Editing an antibody Fv against a DUF4377 domain-containing protein

The starting design is an antibody Fv that uses loops from both of its chains to sit against the strands and loops of a DUF4377 domain-containing protein from Flavobacteriaceae.

The target sequence, which may be a single domain of that protein: MALALIVILTFSNCSGDDSFEFSPDPTCGRNINFIVEVIPEGAGIVNRSEYVNSFGLNGLMPFQVIEYFAIPADGYQFIKWDLAPIADREENPISLIPCDINPVYTTVRIKAIFELREE

The starting design: VH: QVHLVQSGSELKKPGASVKVSCKASGYRFKYRTIKWVRQAPGQGLEWMGWISTDDGQPAYAQGFTGRFVFSLDTSVDTAFLEISSLKTEDTGIYYCATRDRPPDPKNPHGYGGLVVWGRGTLVTVSS VL: QSVLTQPPSASGTPGQSVNISCSGSSSNFGRRPVYWYQQLPGTAPKLLIYRNDIRPSGVPDRFSGSKSDTSASLAISGLRSEDEADYYCATKNSFLNSWLFGGGTKLTVL

The predicted pose of the binder on its target:
């Protein structure tokens, strides 16, 4: 109820035409400042990309996906993401979905941790 | 080789406590969280939560926020699961798991799944 | 709350193909990548498929995964007697570093 009606529910599932405006917020009302750091300095870079995907109800529920990809500088290897205030993550790239984030968080620090490659 | 070696089977009475160990080897302990999974007899896998080996901060799944305690001894690269006030429904196999080793330089992607598993520790609680 | 639903059992004969389905009861399922684990009798689970459709090194290509908005499927082609095991789908919330497992499917090879 609240979600569809926050947005303009559907009057119009009707003709299969995208002219009917049904635009739920793909961020679910999140307004999060993502702060990205590379540890140690110069050990790599972090690329960000984003796209909107959809699910459920025949694809009517859009959601934003933000991907961070850690790319080591020469001589380094990627180890993990440190995501304050929550937890460590080991995937690379990592997919973050704003709709999955507790709305009390307004800042998420994303640290890409690198280490010199083993000989 | 990354290995997780768990302590042996435990037979306990209701009301007692148990402490299961999970010793890691073959990698830097600090860089991988230890995850805990329960499997009751004849049942499926049940997520319990994890502990950060960097700062010792645990996170528990719903239903495991009371009698279950994750902890570490980083001097011997070992994670622990302690269950207090044991009940007969706590009977089951308790697994520790972690991700694969760090991504190699030519493929920086990791799998993201639970790749390395201990063999499990059977805890039996009966009167 | 969140539940991943799998059929409790599946069966096939050697050489056949089987599919094991996985569906989520919550709206979050469409947003979450799906993983598959194989558990042979008396052993710990083994990662079989990660992030919907990718095989780890060492997993035969007769195992494959797929995912739609509302369901996921593990397909096993060229079924062999050693494939008799329990199979679990799972989703991961990468932000919370948390897992949800399906109830499991016991595959019998007749």
């Amino acid at each position: 109820m609240a979600l569809a009606l926050i947005v303009i529910l559907t009057f119009s599932n009707c003709s299969g035409d995208d002219s009917f405006e049904f635009s739920p917020d793909p961020t679910c009302g999140r307004n999060i400042n993502f702060i990205v750091e590379v540890i140690p300095e110069g050990a790599g870079i972090v690329n960000r990309s984003e796209y909107v995907n959809s699910f459920g109800l025949n694809g009517l529920m859009p959601f934003q996906v933000i991907e961070y990809f850690a790319i080591p500088a020469d001589g380094y290897q990627f180890i993990k993401w440190d995501l304050a205030p929550i937890a460590d993550r080991e995937e690379n790239p990592i997919s973050l979905i704003p709709c999955d984030i507790n709305p009390v968080y307004t800042t998420v620090r994303i640290k890409a941790i690198f280490e010199l490659r083993e000989e | 080789q990354v290995h997780l070696v768990q302590s042996g089977s435990e037979l306990k009475k209701p009301g007692a406590s148990v402490k299961v160990s999970c010793k890691a080897s073959g990698y830097r302990f600090k860089y991988r969280t230890i995850k805990w999974v329960r499997q009751a007899p004849g049942q499926g896998l049940e997520w319990m939560g994890w502990i950060s080996t960097d700062d010792g901060q645990p996170a528990y799944a719903q239903g495991f926020t009371g009698r279950f305690v994750f902890s570490l001894d980083t001097s011997v690269d070992t994670a622990f699961l302690e269950i207090s006030s044991l009940k007969t429904e706590d009977t089951g196999i308790y697994y520790c798991a972690t991700r694969d080793r760090p991504p190699d330089p030519k493929n920086p992607h990791g799998y993201g799944g639970l790749v390395v598993w201990g063999r499990g520790t059977l805890v039996t609680v009966s009167s | 709350q969140s539940v991943l639903t799998q059929p409790p059992s599946a069966s096939g004969t050697p050489g056949q193909s089987v599919n094991i389905s996985c569906s989520g009861s919550s709206s979050n399922f469409g947003r979450r990548p799906v993983y598959w684990y194989q558990q042979l009798p008396g052993t710990a689970p083994k990662l079989l498929i990660y992030r919907n459709d990718i095989r780890p090194s060492g997993v035969p290509d007769r195992f494959s995964g797929s995912k739609s908005d509302t369901s996921a499927s593990l397909a096993i082609s060229g079924l062999r007697s050693e494939d008799e095991a329990d199979y679990y789908c799972a989703t991961k919330n990468s932000f919370l570093n948390s897992w949800l497992f399906g109830g499991g499917t016991k595959l019998t090879v007749l």

All structures and outcomes here come from comparing computed models of the interface, not from measurement. Numbering is sequential along each chain and follows no antibody scheme.

Heavy-chain T33 and K35 hold target E90 through hydrogen bonds and a salt bridge, while heavy-chain R28 and Y31 engage target E115. CDR-H3 lies across target F69 and I79 and hydrogen-bonds to target N92. Light-chain R31 rests on a hydrophobic patch formed by target F55, F63, I97 and C99, and joins light-chain R32 in pairing with target D100. Each new design is made from, and compared with, the best so far, called the incumbent.

The first design carries light-chain S27D, R31Y and S94G, and it underperforms in silico. Both serines only graze the target, whereas the arginine covers the hydrophobic patch and pairs with target D100. Tyrosine could cover the patch but cannot form that salt bridge. The variant has no reliable pose, so its contacts are unknown and no single edit can be blamed.

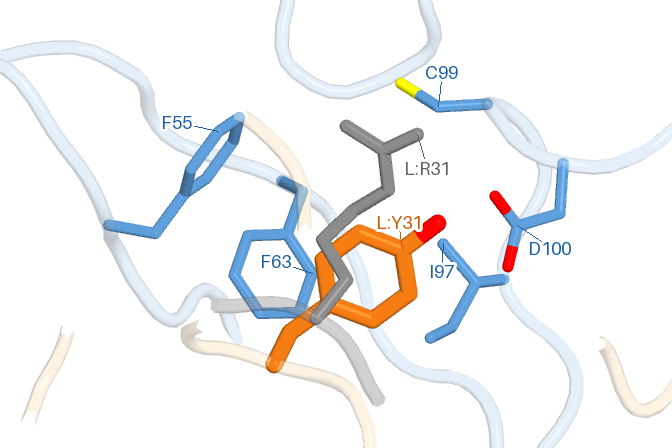
Light-chain R31Y is laid onto the earlier design's pose near target F55, F63, I97, C99 and D100, with the old side chain gray, the new one orange and target residues blue. Dashes in these pictures mark polar contacts in a single prediction; some don't hold up in repeat predictions, and the text doesn't count them.

Heavy-chain S52T, D54G and P102A with light-chain R32S give a poorer predicted binder. In the incumbent, heavy-chain P102 leans on target I79 and light-chain R32 pairs with target D100. Alanine offers less surface and serine has no charge, so both contacts may suffer, although the new complex is too uncertain to confirm this.

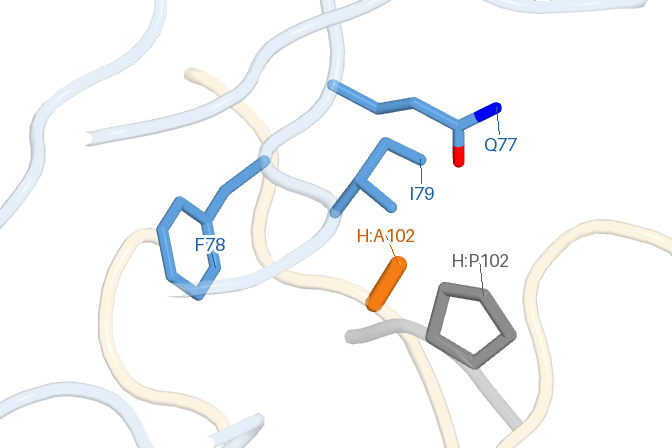
Heavy-chain P102A is shown beside target Q77, F78 and I79.

With heavy-chain R99K and light-chain K92Y and L96F, predicted affinity decreases. Heavy-chain R99 lies against target E90, and the original light-chain residues brush target E91 and I86. Lysine keeps arginine's charge but lacks its flat guanidinium group, while tyrosine removes a positive charge near an acidic loop. Either could matter, but the model cannot place this variant with confidence.

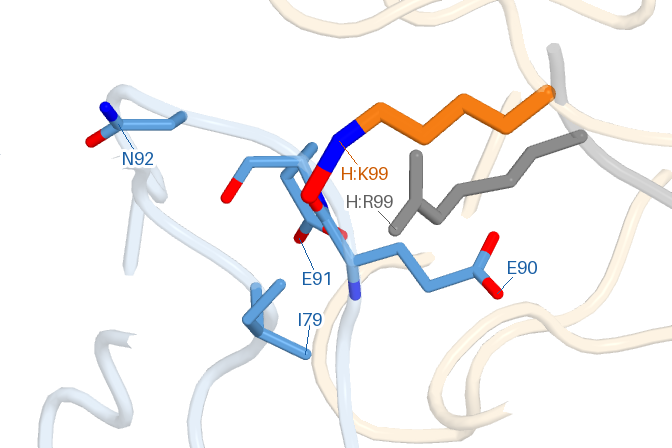
Heavy-chain R99K appears with target I79, E90, E91 and N92.

The next design combines heavy-chain P103A with light-chain G30R, R31T and N97S, and ranks about level with the incumbent, which stays. It replaces both the arginine on the hydrophobic patch and an asparagine bonded to the backbone of target D88. The new arginine next door might compensate, but without a dependable pose that is a guess.

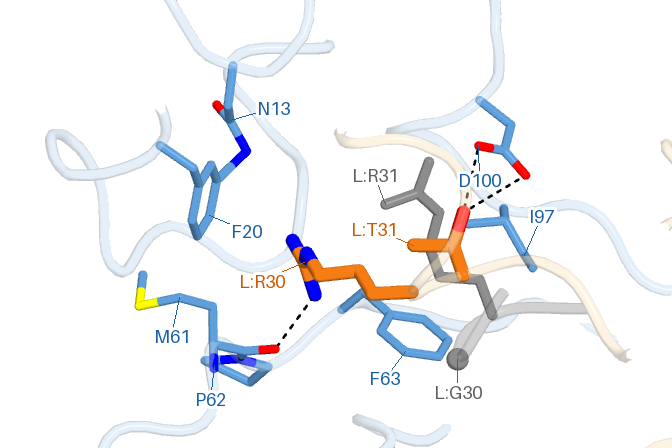
Light-chain R31T and G30R are drawn with target residues including F63, I97 and D100.

Heavy-chain H109N and G112N with light-chain Y35H and K92G leave predicted affinity essentially unchanged. Heavy-chain H109 sits against target F69 and P93, while the other replaced residues skim target E91. The new contacts are unresolved, but the result suggests that the histidine is dispensable. The starting design remains the incumbent.

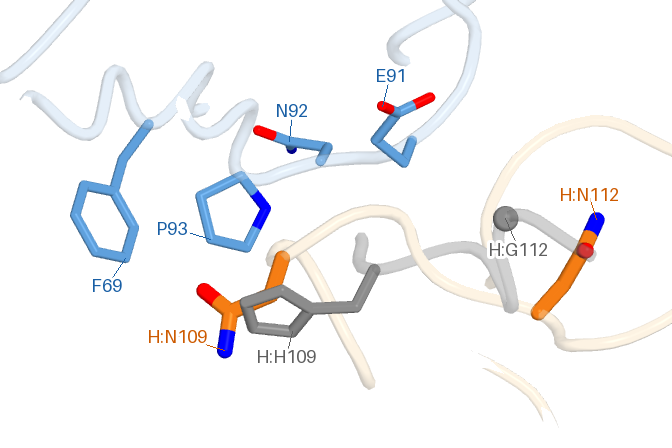
Heavy-chain H109N and G112N are shown near target F69, E91, N92 and P93.

A design with heavy-chain W50M and G110L and light-chain S94N outperforms the incumbent in silico. Where glycine has no lasting contact, heavy-chain L110 nestles against target F78, E91 and N92 and forms a backbone-to-backbone hydrogen bond with N92. Leucine adds nonpolar surface and restricts the backbone more than glycine does, which may steady the loop. Heavy-chain M50 loses the tryptophan's contact with target A87, and light-chain N94 touches the target only lightly. The pose shifts, letting light-chain R51 bond to target S95 and light-chain D69 to the backbone of target G56. The leucine is a plausible contributor, though its effect is not isolated. All three edits carry forward.

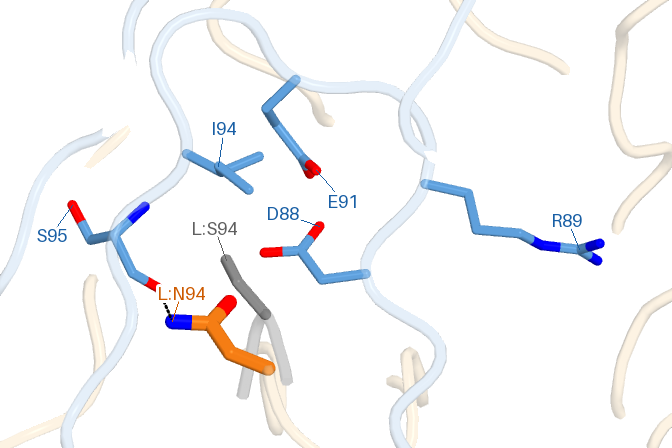
Light-chain S94N is seen among target D88, R89, E91, I94 and S95.

Adding heavy-chain R99D and P103S and light-chain N97D makes a design that ranks far lower. In the incumbent, heavy-chain R99 donates hydrogen bonds to the backbone of target I79 and E90, and light-chain N97 lies near target D88. Aspartate cannot replace those bonds, and both new carboxylates would face an already acidic loop. Repulsion is a reasonable inference, though no trustworthy pose supports it.

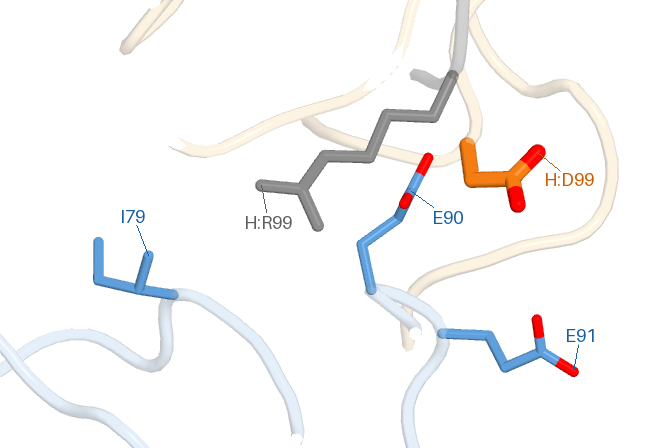
Heavy-chain R99D is drawn next to target I79, E90 and E91.

Heavy-chain R28K and P108F with light-chain R31V and N94Q yield a design predicted to bind more weakly. Light-chain V31 touches target N53 and I97 but gives up the arginine's contacts with target F55, F63 and D100. Heavy-chain F108 keeps the proline's contacts, heavy-chain K28 pairs with target E115 in place of E118, and light-chain Q94 gains hydrogen bonds to target R89 and S95. The shifted pose also trades contacts elsewhere. Valine may simply be too short to span the hydrophobic patch.

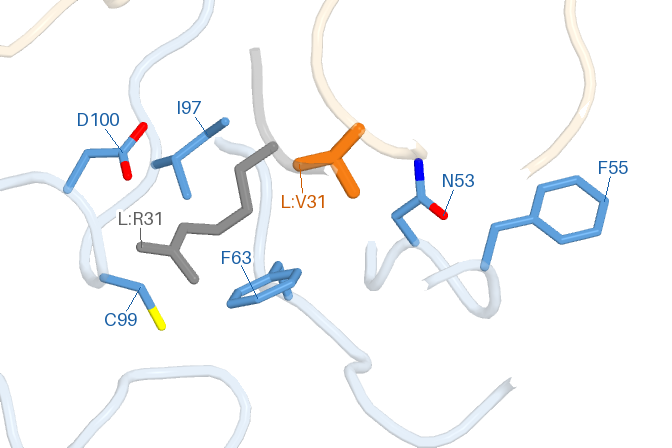
Light-chain R31V is shown with target N53, F55, F63, I97, C99 and D100.

With heavy-chain R99N, D104N and G112D and light-chain R31Y, predicted affinity increases. Light-chain Y31 gives up the salt bridge but spreads over target F55, F63, I97, C99 and D100, a natural setting for an aromatic ring. The same edit belongs to the first, lower-ranking design, so its companions evidently matter. Heavy-chain N99 loses the arginine's contacts, and heavy-chain position 104 stays out of steady contact. As the pose shifts, heavy-chain R32, M50 and P103 settle against target E90, A87 and Q77, respectively. Heavy-chain D112 presses against target E91 despite their like charges, so the contacts explain the gain only in part. This design becomes the incumbent, with all four edits.

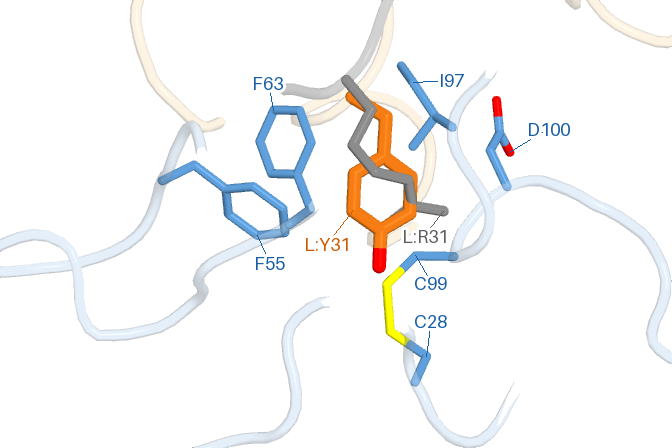
Light-chain R31Y appears beside target C28, F55, F63, I97, C99 and D100.

Heavy-chain L110G and D112G with light-chain Y31R and N94S restore four starting residues, and the result is a far poorer predicted binder. Heavy-chain G110 loses the backbone bond to target N92 and the contact with E90, while heavy-chain G112 scarcely reaches target E91. Light-chain S94 keeps a backbone bond to target R89 but loses those the asparagine now makes to E91 and S95. The CDR-H3 prolines also lose contact with target Q77 and I79. Light-chain R31 regains its salt bridge, which appears to be poor compensation. The four incumbent residues matter as a group, and they stay.

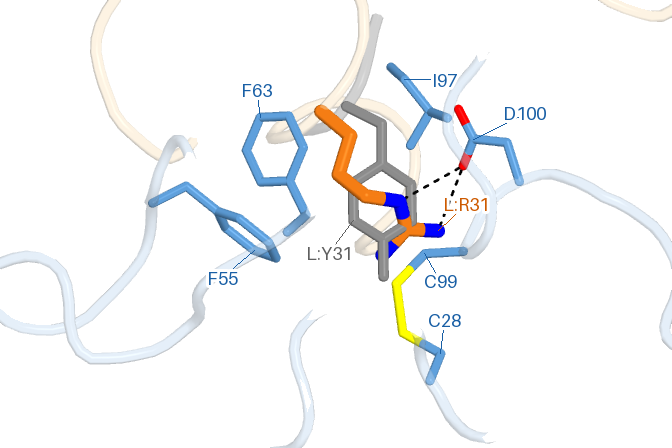
Light-chain Y31R is drawn with target C28, F55, F63, I97, C99 and D100.

The design with heavy-chain R32N and L110I and light-chain R32S and R51K underperforms by a wide margin in silico. It removes the heavy-chain arginine lying on target E90 and the light-chain arginine paired with target D100. Isoleucine also branches closer to the backbone than leucine and might disturb the bond to target N92. These remain possibilities, since the variant's placement is uncertain.

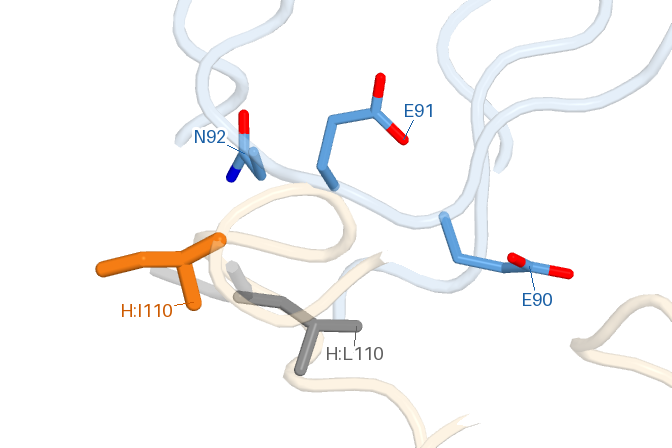
Heavy-chain L110I is laid onto the earlier design's pose beside target E90, E91 and N92.

Heavy-chain R28T, H109T and V115A produce a design predicted to bind more tightly. Heavy-chain T28 exchanges salt bridges with target E115 and E118 for a hydrogen bond to E118. Heavy-chain T109 only skims target F69, where histidine makes firmer contact, and heavy-chain position 115 has no steady contact before or after. Elsewhere, heavy-chain N99 gains a hydrogen bond to target E90. The direct contacts do not explain the improvement, though smaller side chains may help CDR-H3 settle. All three edits pass into the new incumbent.

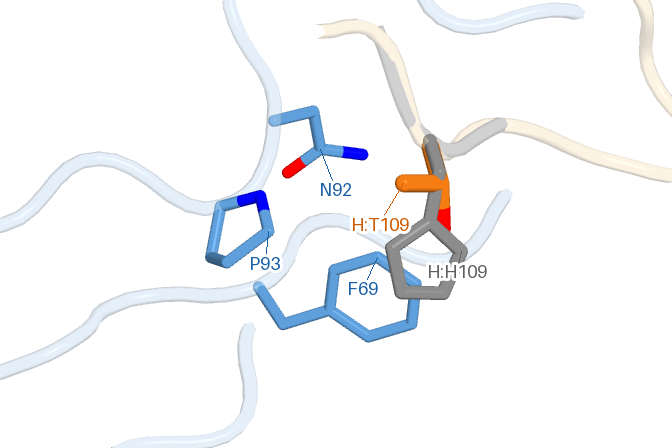
Heavy-chain H109T is shown near target F69, N92 and P93.

With heavy-chain Y31D and S52R and light-chain Y31F, predicted affinity decreases sharply. Heavy-chain Y31 rests on target I79 and hydrogen-bonds to target E115 and E118, so aspartate would remove a ring and put negative charge near the glutamates. Arginine may be too bulky where heavy-chain S52 bonds to target D88. The light-chain edit removes only a hydroxyl, but no clear pose emerges and its share of the loss is unknown.

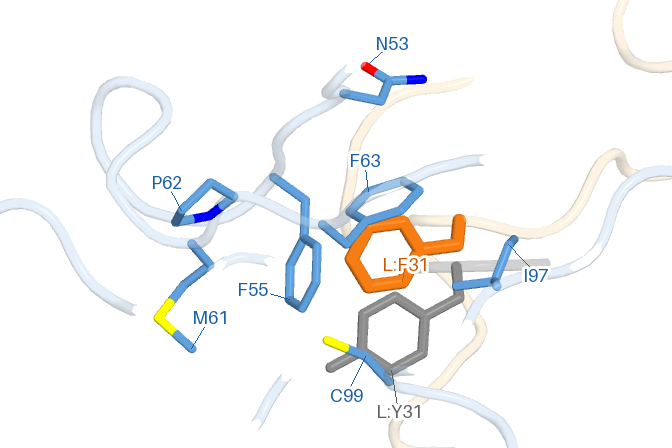
Light-chain Y31F is laid onto the earlier design's pose among target residues including F55, F63, I97 and C99.

A design carrying heavy-chain T33N and P103V and light-chain R32K ranks much lower. Heavy-chain N33 keeps the threonine's contacts with target E90 and adds a bond to D88. However, heavy-chain V103 loses the proline's hold on target Q77 and I79, and light-chain K32 pairs with target D18 instead of D100. In the shifted pose, heavy-chain R32 and N99 also let go of target E90. These scattered losses seem to outweigh the local gain.

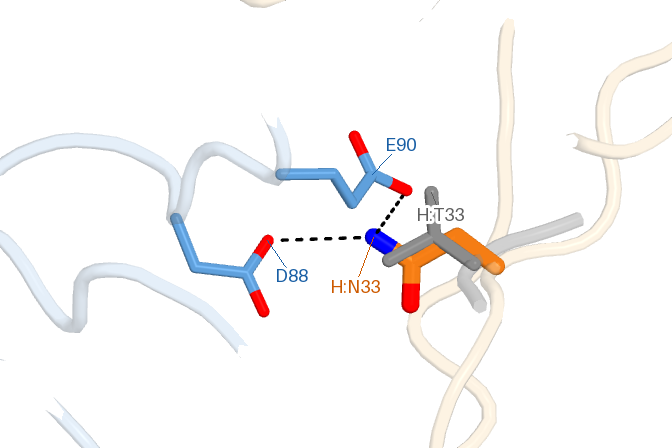
Heavy-chain T33N is drawn with target D88 and E90.

The best design overall is the incumbent established by heavy-chain R28T, H109T and V115A. It also carries heavy-chain W50M, R99N, D104N, G110L and G112D and light-chain R31Y and S94N. It ranks far higher than the start, and its interface is predicted with confidence.

Its sequence: VH: QVHLVQSGSELKKPGASVKVSCKASGYTFKYRTIKWVRQAPGQGLEWMGMISTDDGQPAYAQGFTGRFVFSLDTSVDTAFLEISSLKTEDTGIYYCATNDRPPNPKNPTLYDGLAVWGRGTLVTVSS VL: QSVLTQPPSASGTPGQSVNISCSGSSSNFGYRPVYWYQQLPGTAPKLLIYRNDIRPSGVPDRFSGSKSDTSASLAISGLRSEDEADYYCATKNNFLNSWLFGGGTKLTVL

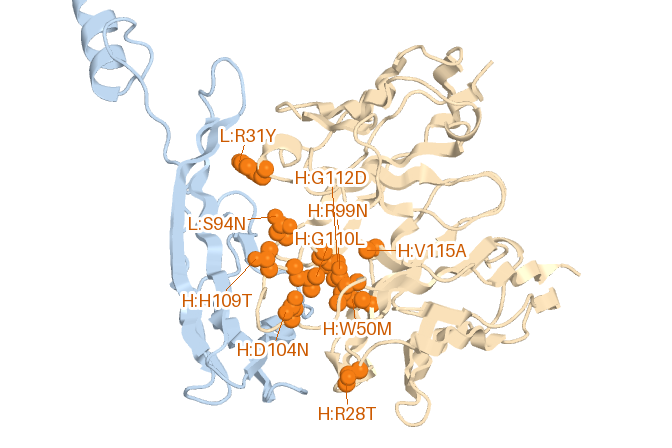
The whole final complex is shown with the target pale blue, the binder pale orange and the side chains that differ from the start as orange spheres.

The predictions favor a binder that meets the target's acidic D88 to E91 loop mainly with hydrogen-bond donors and positive charges, here heavy-chain R32, T33, K35, S52 and N99 and light-chain K92, N94 and N97. They favor tyrosine at heavy-chain position 31 for target I79, E115 and E118, and a large side chain such as tyrosine at light-chain position 31 for the hydrophobic patch, with light-chain R32 beside it to pair with target D100. In CDR-H3, the preferred arrangement has heavy-chain P103, P105 and P108 lying on the target's strands and heavy-chain L110 bonding through its backbone to target N92. Threonine suffices at heavy-chain positions 28 and 109.

Because the edits come in groups, the warnings are inferences. The predictions disfavor designs that replace light-chain R32, put valine at heavy-chain position 103, or return heavy-chain L110 to glycine. They also disfavor designs with aspartate at heavy-chain positions 31 or 99 or light-chain position 97, all near target acids. Heavy-chain D112 shows that a like charge can be tolerated, so each charge is best judged together with the packing around it.